Side-chain variants of a minibinder against HPr

The target was HPr from Bacillota, a phosphocarrier protein of bacterial sugar uptake. Its binding site combined a hydrophobic helical patch with a neighboring loop and basic side chains.

Target sequence: MIEKTIVIQLASGLHARPASDFVQLANKFKAEIYLQKGEKHVNAKSILSLLALAATKGSSVTLQCNGEDESLAVEMLSEFLNKQEDGERP

Starting binder, 94 residues: SLSPKAERKAQRLIRLIKKKFGYVPDEVEAGVRWALLMDEEGDEALGAELLRLTIAFLAKKEGDKALKKAAKKVADPAFTFSEIFDEFVAAVEQ

Predicted complex (target, then binder):
């Protein structure tokens, strides 16, 4: 298992479209993936749970990945959360 | 943030859910509110998907027959966002 704490840089945080993109990316990995904000600990592969987390820009979240591809999952998902833009397409 | 009209729709549905089940799961409130916002912003496909997922989540969590029937009905991709929303309301009112 690998844990990494990230301060979200996405301009709109994890609103519905960036959250959907994050979940699609997370579902490409075999690892179990969780995101924690404060006391809330949610399955990062569930869009409704992720949206309920209400993570905004500047929020500190802990990404937890456990599985055979945990290292790649941590790298790619943390990179997603460190983007300065929402991931919205022009 | 939701327009006043969409906010009233969210509040009405959330109130009906609370009346029927005594509480509203965080996932359901998020699903309802974000679905309405996505539809309002022109992302009807994501809005519809979020509503479908929200109905299915609540149906499973509460074991509710009306919501299970609604979840199966609205899986048909021909249903518009507005039609899915109406089916959600109707199922909660039963």
């Amino acid at each position: 298992m690998i844990e990494k704490t990230i301060v979200i840089q996405l301009a709109s945080g994890l609103h519905a479209r960036p959250a959907s993109d994050f979940v699609q990316l997370a579902n490409k990995f075999k690892a179990e993936i969780y995101l924690q904000k404060g006391e809330k600990h949610v399955n990062a592969k569930s869009i409704l749970s992720l949206l309920a987390l209400a993570a905004t820009k500047g929020s500190s979240v802990t990404l937890q990945c456990n599985g055979e591809d945990e290292s790649l999952a941590v790298e790619m998902l943390s990179e997603f959360l460190n983007k300065q833009e929402d991931g919205e397409r022009p | 943030s939701l327009s006043p009209k969409a906010e009233r729709k969210a509040q009405r549905l959330i109130r009906l859910i609370k009346k029927k089940f005594g509480y509203v799961p965080d996932e359901v409130e998020a699903g309802v509110r974000w679905a309405l916002l996505m539809d309002e912003e022109g992302d009807e496909a994501l809005g519809a998907e979020l509503l479908r997922l929200t109905i299915a989540f609540l149906a499973k969590k509460e074991g509710d027959k009306a919501l299970k029937k609604a979840a199966k009905k609205v899986a048909d991709p021909a249903f518009t966002f507005s039609e899915i929303f109406d089916e959600f309301v109707a199922a909660v009112e039963q």

All effects on binding were estimated from computed structures, and none was measured. Each variant was made from, and compared with, the best binder so far, termed the baseline.

With leucine in place of Glu27, predicted affinity decreased sharply. The glutamate, in binder helix 2, had rested against target Leu48, and the variant could not be placed reliably. Hydrophobicity alone apparently could not replace it.

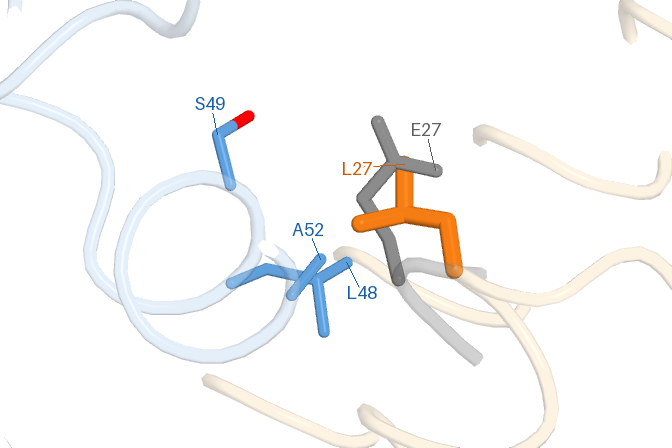
Leucine (orange) in place of Glu27 (gray), with target Leu48, Ser49 and Ala52 (blue). The close-ups each come from a single predicted structure, whose polar contacts are dashed; the discussion ignores those that don't recur across predictions.

Tryptophan in place of Asp26 came out far behind in the prediction. The aspartate, also in helix 2, had formed a salt bridge with target Lys40. No dependable complex emerged, perhaps because a bulky neutral ring suited this charged spot poorly.

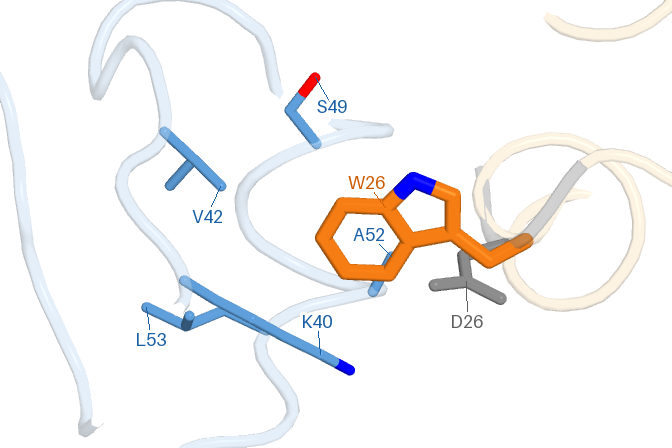
Tryptophan in place of Asp26, with target Lys40, Val42 and Ser49.

Leucine in place of Ala30 and tyrosine in place of Phe57 greatly reduced predicted binding. The alanine had lain against target Leu51 and Ala52, and the phenylalanine against target Leu48. Crowding was plausible, but the binding geometry was uncertain and neither mutation was isolated.

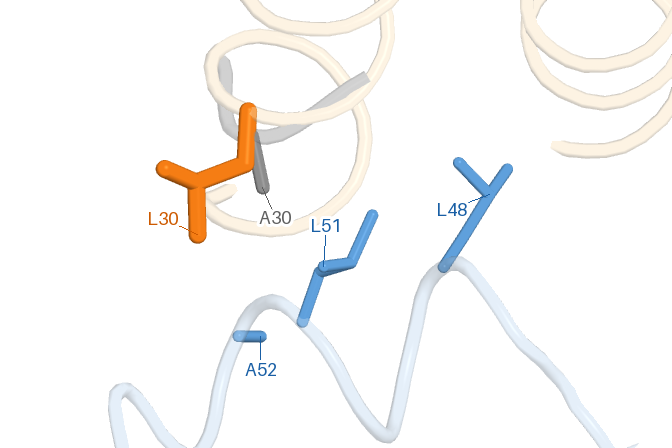
Leucine in place of Ala30, with target Leu48, Leu51 and Ala52.

With phenylalanine in place of Leu50, in helix 3, computed binding went down. The ring kept leucine's contacts with target Ile47 and Leu51 and reached Ala16. However, binder Leu46 lost target Ala16 and Ser20, suggesting that the ring displaced its neighbor.

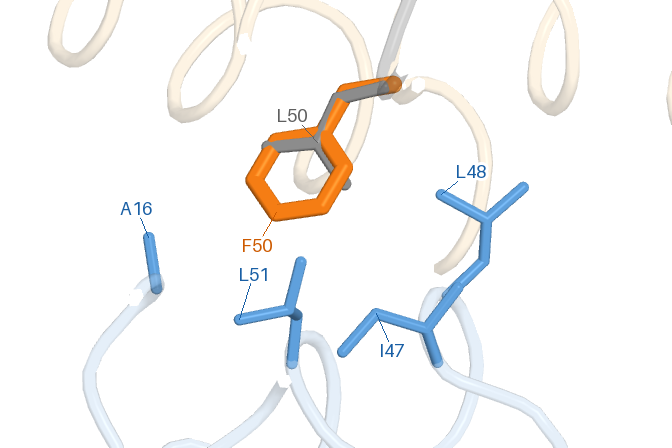
Phenylalanine in place of Leu50, with target Ala16, Ile47 and Leu51.

A variant with asparagine in place of Trp34, aspartate in place of Leu46 and lysine in place of Leu53 came out ahead in the prediction and became the baseline. Tryptophan had covered target His15, Ala16 and Leu51; asparagine retained Leu51 and hydrogen-bonded to the Ala16 backbone. Aspartate gave up leucine's contacts with target Ala16, Arg17 and Ser20, while lysine only grazed target Ile47 and Leu48, the latter formerly met by leucine. The hydrogen bond may have outweighed these losses.

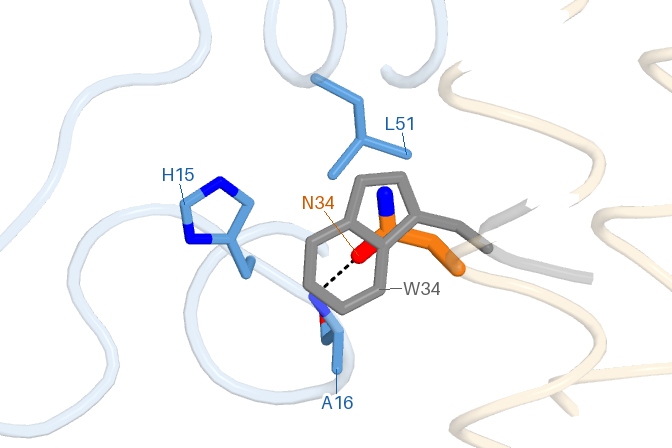
Asparagine in place of Trp34, with target His15, Ala16 and Leu51.

For tryptophan in place of Ala30, phenylalanine in place of Asn34 and leucine in place of Met38, the predicted effect was strongly negative. These helix 2 positions had contacted target Leu51 and Ala16, and no reliable arrangement remained. Phenylalanine cannot form asparagine's hydrogen bond, although added bulk may also have mattered.

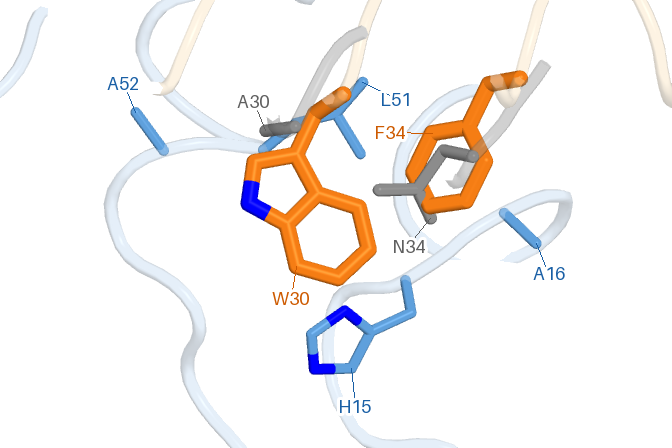
Phenylalanine in place of Asn34 and tryptophan in place of Ala30, with target Ala16 and Leu51.

Alanine in place of Met38 and isoleucine in place of Leu50 improved predicted binding, and both were carried forward. Alanine only brushed methionine's partner, target Ala16, and isoleucine kept target Leu51 while releasing Ile47 and Leu48. Elsewhere, binder Ala30 regained target Ala52, binder Asp43 settled against target Arg17, and binder Asp46 formed a salt bridge with target Arg89, although the bridge to target Lys40 was lost. Together, the mutations may have let the helices seat better.

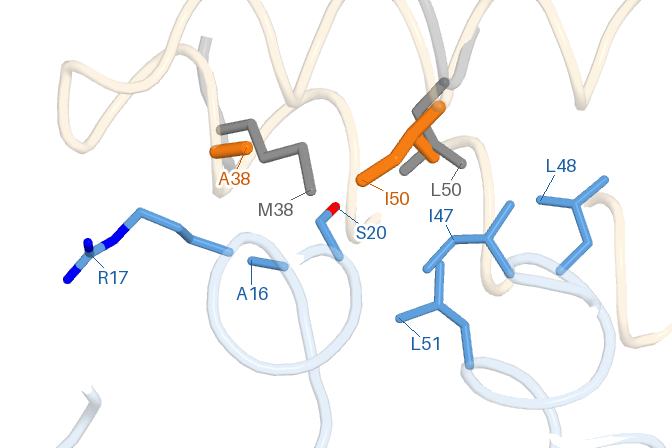
Isoleucine in place of Leu50 and alanine in place of Met38, with target Ala16 and Leu51.

Aspartate in place of Pro25 left predicted binding essentially unchanged and was not kept. Neither loop residue engaged the target steadily, and the return of binder Asp26's bridge to target Lys40 brought no evident advantage.

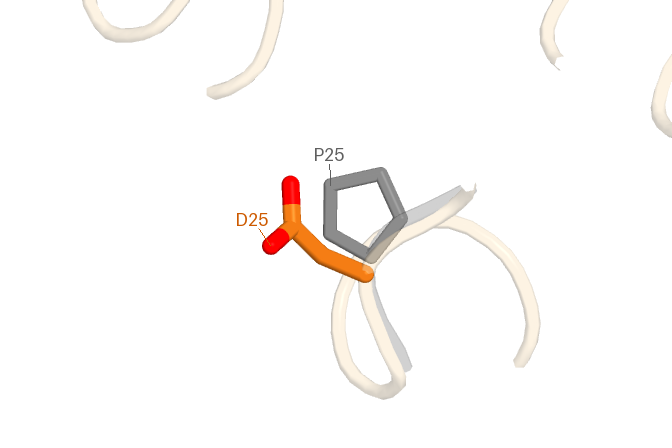
Aspartate in place of Pro25, with no target residue close enough to draw.

With leucine in place of Asp46, predicted affinity increased, giving a new baseline. This reversion in helix 3 exchanged the bridge to target Arg89 for packing against Ala16, Arg17 and Ser20. Covering that surface was probably worth more than the ion pair.

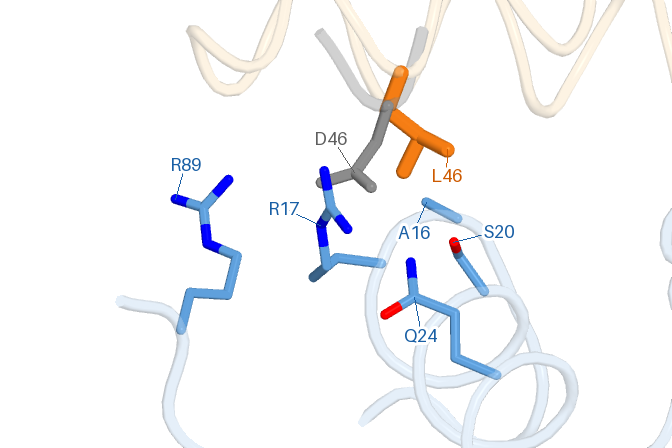
Leucine in place of Asp46, with target Ala16, Arg17, Ser20 and Arg89.

Glutamine in place of Asn34, leucine in place of Ile50 and leucine in place of Lys53 reduced predicted binding. Glutamine preserved the backbone hydrogen bond, Leu50 added target Ile47, and position 53 still touched target Leu48. Binder Leu37, however, lost target Ala16, possibly because the longer amide held helix 2 farther away.

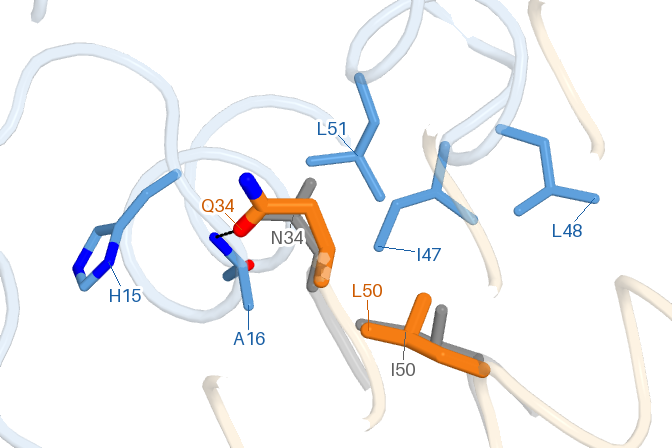
Glutamine in place of Asn34 and leucine in place of Ile50, with target Ala16 and Ile47.

With glutamate in place of Asn34, methionine in place of Ala38 and serine in place of Lys53, computed binding went down. Glutamate kept asparagine's contacts and added a hydrogen bond to target His15, methionine lay against target Ala16, and serine retained target Leu48. Binder Leu37 again lost target Ala16, but the contacts otherwise offered little explanation.

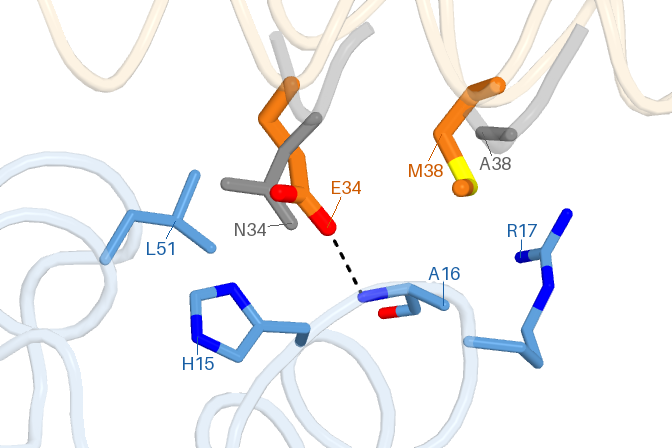
Glutamate in place of Asn34 and methionine in place of Ala38, with target His15 and Ala16.

Isoleucine in place of Glu27, tyrosine in place of Ala30 and threonine in place of Leu46 came out far behind in the prediction. The original residues had spanned the site from target Leu48 and Ala52 to Arg17, and the variant's placement was uncertain. As before, a hydrophobic residue at position 27 may have contributed.

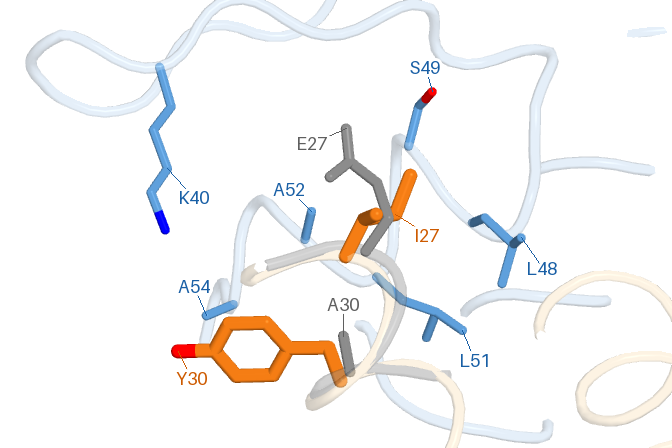
Tyrosine in place of Ala30 and isoleucine in place of Glu27, with target Leu48 and Ala52.

For glutamine in place of Asn34, leucine in place of Ile50 and glutamate in place of Lys72, the predicted effect was negative. Position 72, in helix 4, made no lasting target contact either way. The hydrogen bond persisted and Leu50 reached target Ile47, but binder Leu37 lost target Ala16. The recurrence implicated the glutamine and leucine pair without separating them.

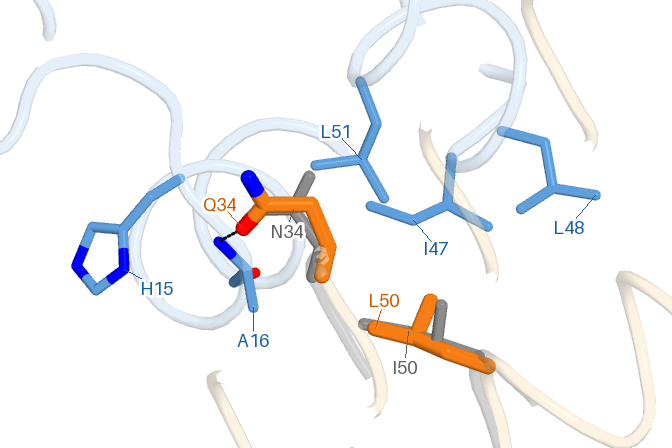
Glutamine in place of Asn34 and leucine in place of Ile50, with target His15 and Leu51.

With glutamine in place of Asp43 and serine in place of Thr54, predicted affinity decreased steeply. No trustworthy complex was obtained. Threonine had scarcely reached target Leu48, so removing the loop aspartate's salt bridge to target Arg17 seemed the likelier cause.

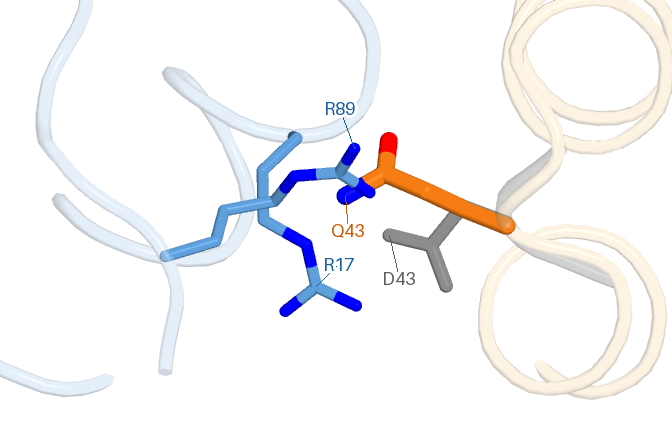
Glutamine in place of Asp43, overlaid on the earlier design's pose, with target Arg17 and Arg89.

Tryptophan in place of Ala38, glutamine in place of Glu41 and glutamine in place of Leu46 greatly reduced predicted binding. The first two positions had skimmed target Ala16, which leucine covered along with Arg17 and Ser20. The variant had no well-defined placement, perhaps reflecting crowding and lost hydrophobic packing.

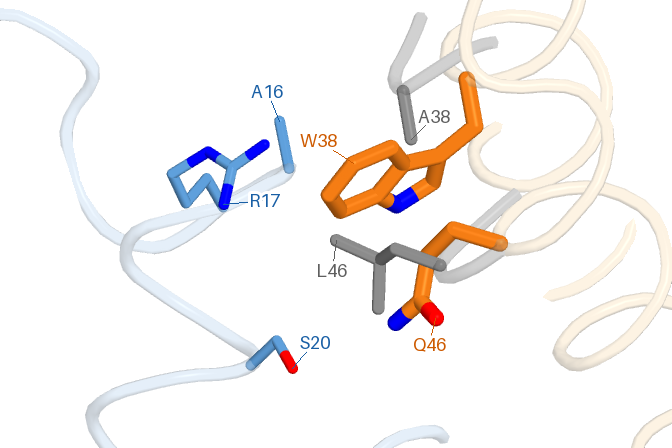
Glutamine in place of Leu46 and tryptophan in place of Ala38, with target Ala16, Arg17 and Ser20.

Phenylalanine in place of Ala30 and threonine in place of Leu46 came out behind in the prediction. The ring kept target Leu51 and Ala52 and added Ala54, so position 30 could accommodate bulk. Threonine hardly reached target Ala16, Arg17 and Ser20, which may explain the decline.

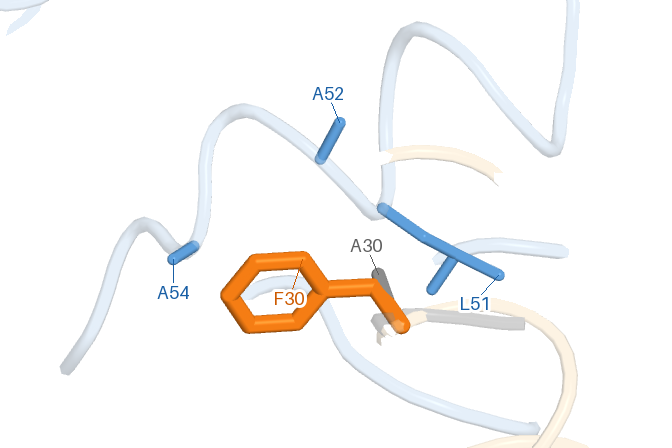
Phenylalanine in place of Ala30, with target Leu51, Ala52 and Ala54.

The best design overall was the variant that restored Leu46, far ahead of the start in the prediction. It carried asparagine in place of Trp34, alanine in place of Met38, isoleucine in place of Leu50 and lysine in place of Leu53.

Final sequence: SLSPKAERKAQRLIRLIKKKFGYVPDEVEAGVRNALLADEEGDEALGAEILRKTIAFLAKKEGDKALKKAAKKVADPAFTFSEIFDEFVAAVEQ

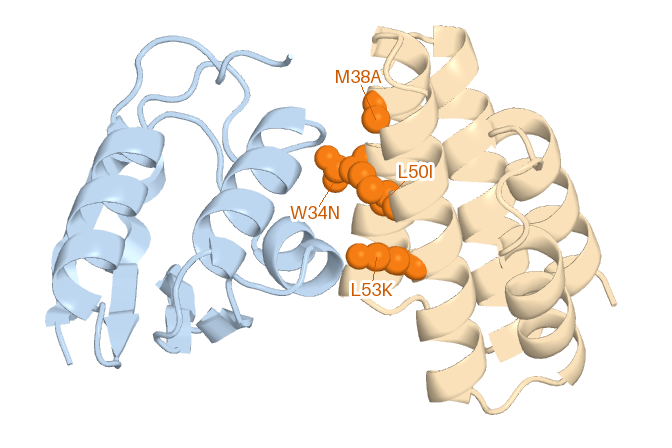
The final complex, with the target pale blue, the binder pale orange and side chains differing from the start as orange spheres.

The predictions favored a binder with acidic Asp26 and Asp43 facing target Lys40 and Arg17, a short amide at position 34 bonding to the target Ala16 backbone, and hydrophobic Leu37 and Leu46 against that same alanine. Small Ala30 and branched Ile50 met target Leu51, while binder Glu27, Lys53 and Phe57 surrounded target Leu48. The four retained mutations were supported only in combination. The predictions disfavored tryptophan at binder position 26, leucine at 27, phenylalanine at 50 and aspartate at 46, along with combinations that enlarged positions 30 or 38, lengthened Asn34 or neutralized Asp43.